# Fitting a helical minibinder to a Triparma tetratricopeptide repeat protein

The chemical problem at this site was how to cover a greasy stretch of helix while accommodating the charges around it. The target, a tetratricopeptide repeat protein from Triparma, presented small alanines among larger hydrophobic side chains, with acidic and basic residues at the margins.

Target sequence: MWKTRLQKKKADPKKVEIWDACAALGMACGFVGGFYDARRYYERAKEEYEEQLGHESEKALDATYSLTMSTGMSDGEIIEKLRDLLKTMERVLGEENVVTLETLNSLGCRLRTNGQFEEAKEVLERCLAEKMTVIGEDHKDTFASLANLGTVYVGLKNYEKALEYYERAFRRRGC

Starting 80-residue binder: MKKVIKKIKKFFKKLIPYADEEAAKELIEMYDLLEEIMELLEEDDDDDDEEIEEILIEFAKKFFKFYKKNKKLLYIHKPD

Co-folded model of the target and the binder:
């Protein structure tokens, strides 16, 4: 019932905050296996951000990314949608923007699961280089990128490089 | 909506034993906000819609902040 009320709420020029809440619900639903609900919440947020802020606004692009990642599409279809989205993000938001980098990371990970290890390597190395510039080597998101590269090098059967990246990602104790 | 909120609450409660003190406190705060929403949804009163929206906005701010700091915790314990 509340979803229906939210879906029927008229768009108006006022605050974006309720659509941020809609996007947060979408994300939370994804963590509990509610993918159908997640897709619906993200789709609504995307539509409202596009209407209120424009199709190429950061919030609209981020919601489009989230929707793309929340669907049951094949890896091949997701990869193609992420490539198209990245072209827009790089042009409009820039290569250093956090939303662009999250999308680039997801593209690399999807390429890896789809077996395209060399391209995944190139994409994730680019992502890592940008993260080192923007947030530094000691940031948790940079550690995640290092671990993702480790996994790609396992797929390439380069276990020496894989170990090197994993050690950099978990160089602190407790990993 | 009610069903998915119950699942989210259960997930947060499940994470608490694995969270450090700060993350556990944030999980409890978000759990309590979702509980407030559940109580208002039980009433099913149109006058509650604005209050539900305000609570959801607060939830969103806390969840995005928590997500940025605790991605690994969420990901490792994600169901299925």

All structures and binding outcomes here were computed rather than measured.

In the starting model, the binder's third helix lay along the target from E17 to F31, while its first helix met target A28, C29, F31 and V32. Each round made one swap in the parent sequence, meaning the best design up to that point.

## Round 1: F63H

Binder F63, in the third helix, rested against target M27, A28 and F31 before it was swapped for histidine. The predicted verdict on F63H was worse binding, and the swap was dropped. The variant could not be placed confidently on the target, so I could only infer that a smaller, more polar ring suited this hydrophobic patch poorly.

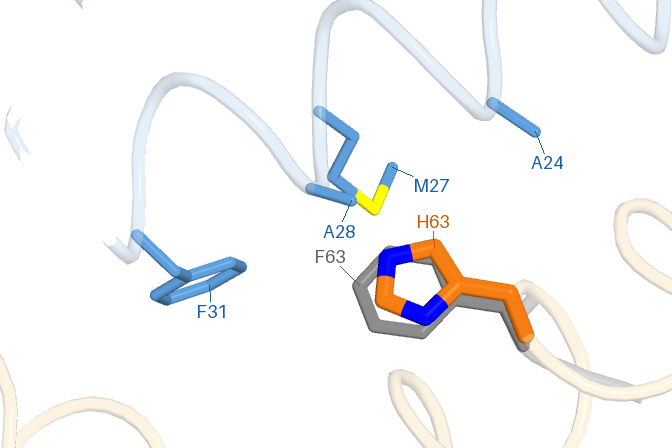
Binder swap F63H is shown with the old side chain in gray, the new one in orange, and target A24, M27, A28 and F31 in blue. Only one of the repeated predictions is pictured each time, with dashes for its possible hydrogen bonds; the text follows the consensus of the predictions, so the two can differ.

## Round 2: K7R

Arginine replaced binder K7, a first-helix residue that leaned on target V32. Carrying K7R, the binder was predicted to bind like the parent sequence. The arginine kept that contact and added a hydrogen bond to the backbone of V32, perhaps gaining little because water competes for such bonds. Lysine stayed.

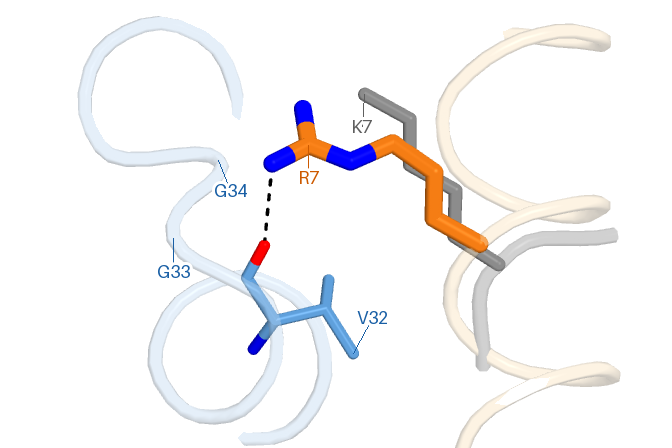
Binder swap K7R is shown beside target V32, G33 and G34.

## Round 3: E54D

Binder E54, in the third helix, had no consistent partner on the target when it was shortened to aspartate. Relative to the parent sequence, E54D left the modelled association essentially unchanged and was not kept. The aspartate only grazed target K15, which fitted a charge-preserving change at the edge of the interface.

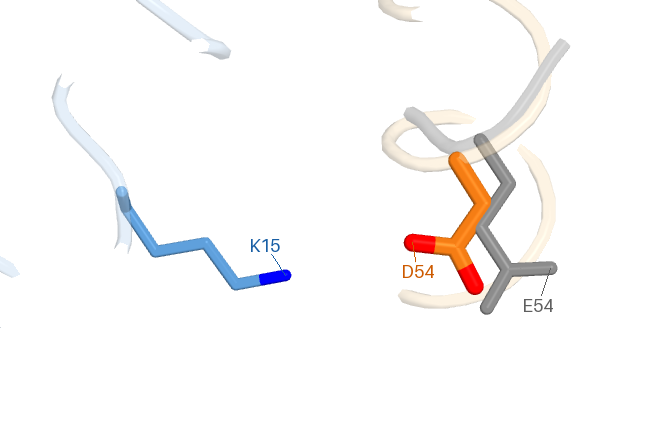
Binder swap E54D appears with target K15.

## Round 4: D49L

Leucine replaced binder D49, which formed a salt bridge with target R5 from early in the third helix. The computed verdict was that binding worsened, so aspartate remained. The leucine found no lasting contact. Probably an uncharged, greasy side chain was a poor match for this basic edge of the target.

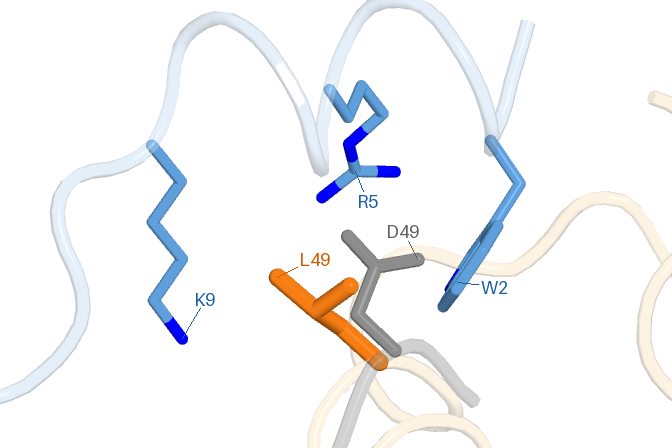
Binder swap D49L is drawn with target W2, R5 and K9.

## Round 5: I57Y

Binder I57, nestled against target E17 and I18 from the third helix, became tyrosine. With I57Y, the binder was predicted to bind far worse than the parent sequence, and the swap was discarded. No reliable arrangement of the complex emerged. My inference was that the long aromatic side chain could not fit where isoleucine had sat between the helices.

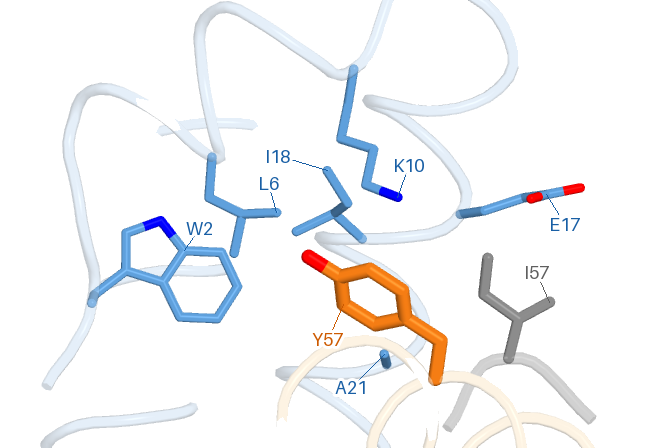
Binder swap I57Y is shown among target W2, L6, K10, E17, I18 and A21.

## Round 6: E53Q

Binder E53, in the third helix, paired with target K9 and lay against target I18 before its change to glutamine. Compared with the parent sequence, E53Q weakened the predicted association. The salt bridge disappeared, and the glutamine merely brushed I18. Since the two side chains are nearly the same size, the missing charge was the likely cause. Glutamate was retained.

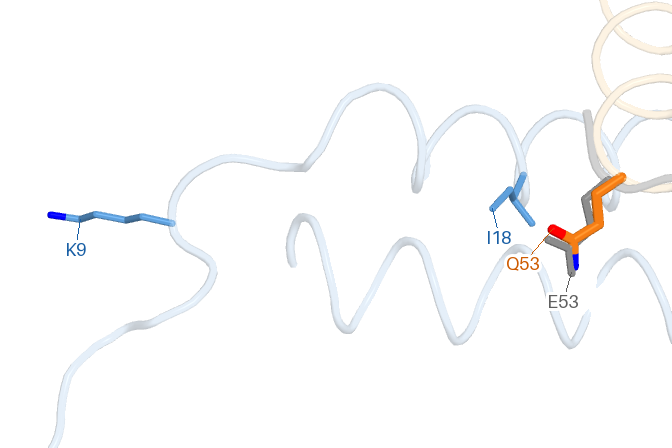
Binder swap E53Q appears beside target K9 and I18.

## Round 7: D46P

Proline replaced binder D46, another salt-bridge partner of target R5, at the start of the third helix. Predicted binding held steady, and the parent sequence stood. The proline rested against R5, while binder I8 picked up target C29. Helices often tolerate proline in their first turn, and the new packing may have offset the lost ion pair.

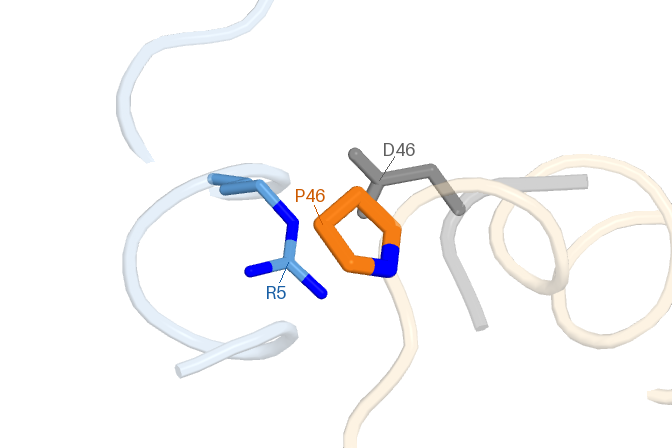
Binder swap D46P is shown with target R5.

## Round 8: M38V

Binder M38, a second-helix residue without a regular target contact, became valine. Carrying M38V, the binder was expected to bind better than the parent sequence, and the swap was carried forward. Valine made no regular contact either, although binder I8 gained target C29. That same contact had appeared with D46P without a net benefit, so the contacts did not explain the result.

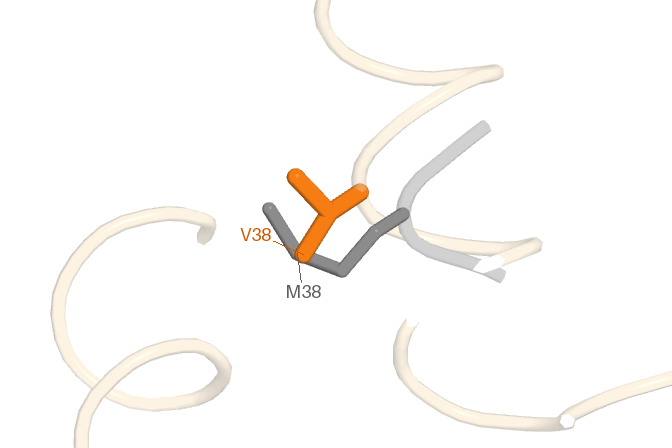
Binder swap M38V is shown with no target residue near enough to draw.

## Round 9: D49E

In the new parent sequence, binder D49 only skimmed target M1 and R5, and this round lengthened it to glutamate. D49E did not appreciably alter the computed association and was set aside. Like the earlier leucine, glutamate held no steady contact. Its tolerance suggested that charge or polarity mattered here more than a particular salt bridge, though the two swaps had different parents.

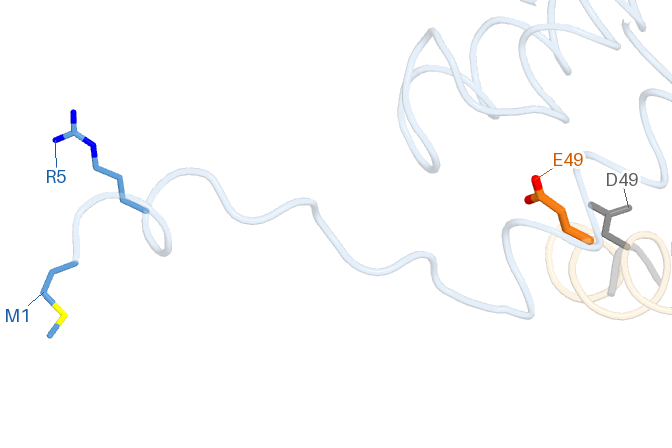
Binder swap D49E is drawn with target M1 and R5.

## Round 10: I8M

Methionine replaced binder I8, which sat in the first helix against target A28, C29 and V32. The predicted verdict on I8M was much worse binding, so isoleucine stayed. The model gave no trustworthy placement to inspect. Both residues are hydrophobic, which suggested that the compact, branched shape of isoleucine mattered.

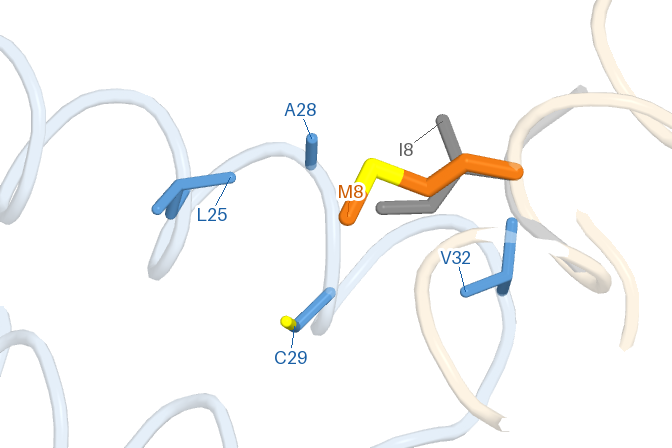
Binder swap I8M appears among target L25, A28, C29 and V32.

## Round 11: Y67I

Binder Y67, which covered target M27 and F31 from the third helix, became isoleucine. With this swap, the binder was modelled as binding about as well as the parent sequence, which was retained. Isoleucine held on to M27 but lost F31. That loss may have been cheap because several other binder residues also surrounded the target ring.

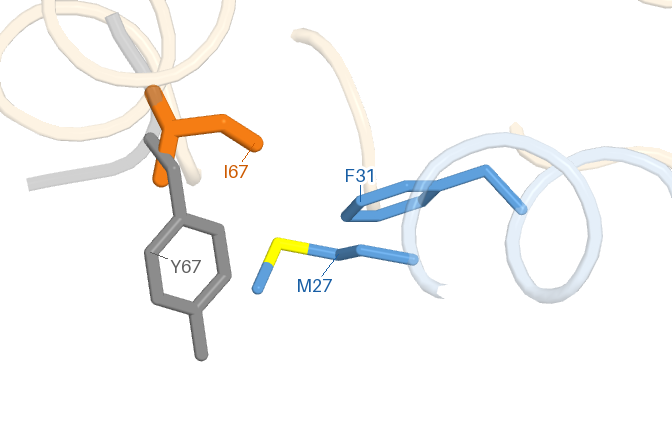
Binder swap Y67I is shown beside target M27 and F31.

## Round 12: P79V

Valine replaced binder P79, which made only glancing contact with target F31 and V32 from the C-terminal loop. Relative to the parent sequence, P79V strengthened the predicted association and was kept alongside M38V. The valine packed against V32, and its backbone formed a hydrogen bond with the backbone of F31. Proline restricts the main chain and lacks an amide hydrogen, so replacing it plausibly allowed this pairing.

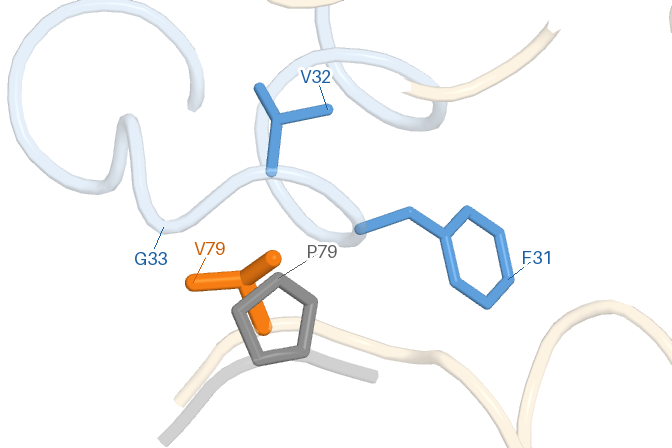
Binder swap P79V is drawn with target F31, V32 and G33.

## Round 13: V4L

Binder V4, touching target C29 and D37 from the first helix, was enlarged to leucine. Computed binding worsened, and valine stayed. The leucine kept both partners and reached target Y41, but binder D49 lost target R5 and binder L56 lost target W2. The extra bulk may have shifted the binder enough to loosen those distant contacts.

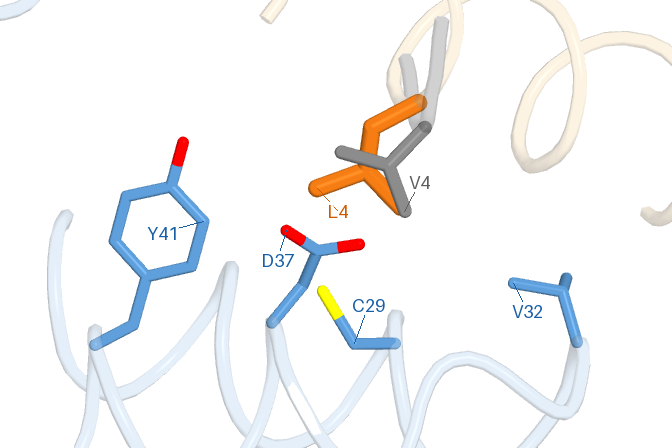
Binder swap V4L appears with target C29, V32, D37 and Y41.

## Round 14: F59W

Tryptophan replaced binder F59, a third-helix residue that scarcely reached target L25 and A28. Carrying F59W, the binder was predicted to bind better than the parent sequence and took its place. The larger ring settled onto target A24, L25 and A28, probably filling room left by the small alanines. The gain came even though binder M1, V4 and D49 lost contact with target W2, C29 and R5, respectively.

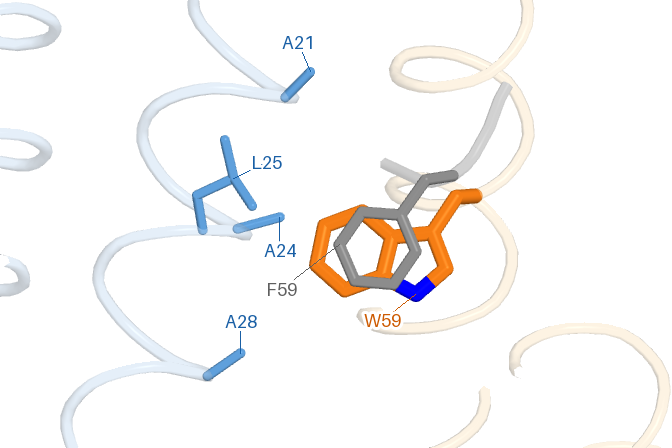
Binder swap F59W is shown with target A21, A24, L25 and A28.

## Round 15: K69E

Binder K69, in the third helix, lightly touched target K140, and a swap to glutamate reversed its charge. Against the parent sequence, K69E made no clear difference to the modelled association and was not adopted. The glutamate formed no persistent contact, suggesting that this position was too peripheral to exploit the opposite charge.

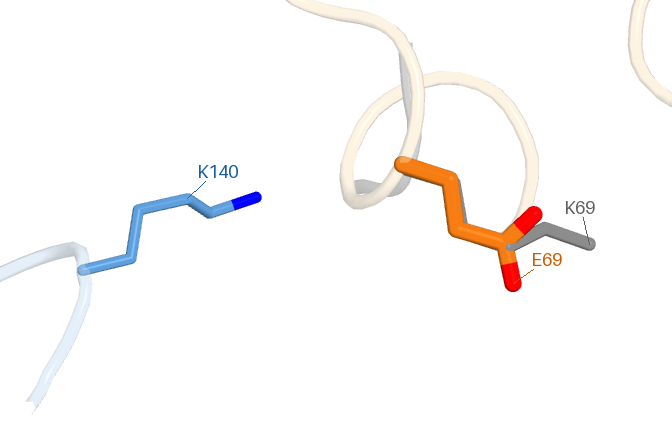
Binder swap K69E is drawn with target K140.

## Round 16: K7R

Arginine again replaced binder K7, which by now only brushed target V32. The predicted verdict was steady binding, and lysine remained. As before, arginine lay against V32 and hydrogen-bonded to its backbone, so that bond appeared to add little in either parent sequence.

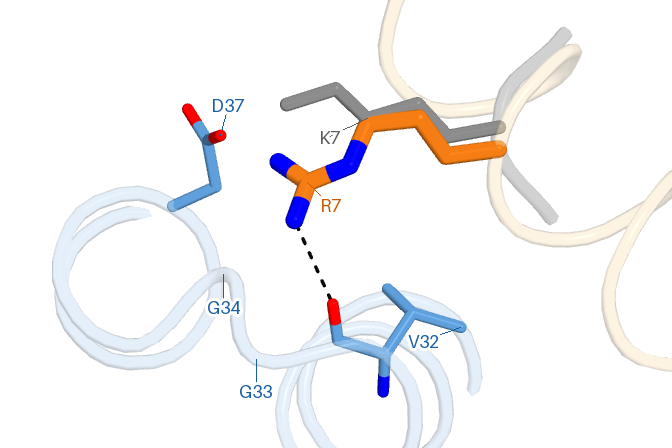
Binder swap K7R appears beside target V32, G33, G34 and D37.

## The design with M38V, F59W and P79V

The best design combined these three swaps. It was predicted to bind far better than the starting binder, and its interface was modelled with confidence.

Final binder sequence: MKKVIKKIKKFFKKLIPYADEEAAKELIEMYDLLEEIVELLEEDDDDDDEEIEEILIEWAKKFFKFYKKNKKLLYIHKVD

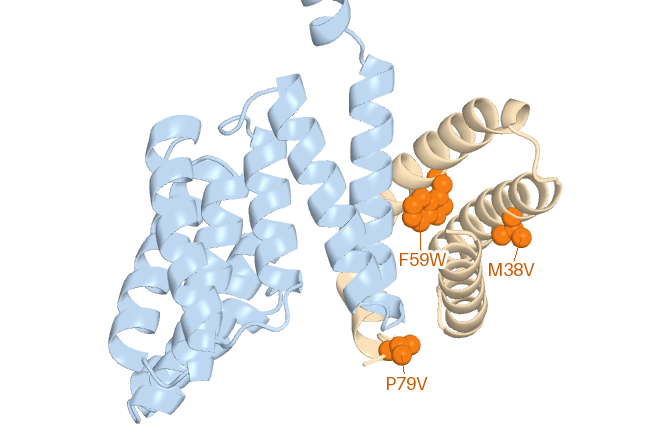
The whole final complex is shown with the target in pale blue, the binder in pale orange, and the side chains that differ from the start as orange spheres.

## What the target wanted from a binder

The predictions favored a closely fitted hydrophobic core. On the binder, that meant isoleucine at position 8 against target A28 and V32, isoleucine at 57 against target E17 and I18, tryptophan at 59 over target A24, L25 and A28, and phenylalanine at 63 against target M27, A28 and F31. Binder F11, L56, A60, F64, L74 and Y75 extended this surface but were never varied.

Around that core, they favored a small valine at binder position 4, acidic side chains at 49 and 53, and a residue such as valine at 79 whose backbone could pair with target F31. Valine was also preferred at binder position 38, for unclear reasons. The final model placed salt bridges between binder E54 and target K14 and between binder K61 and target E17, though neither was tested by removing the charge.

By these predictions, the binder changes to avoid were a polar ring at 63, a flexible methionine at 8, extra bulk at 4 or 57, and loss of the negative charge at 49 or 53.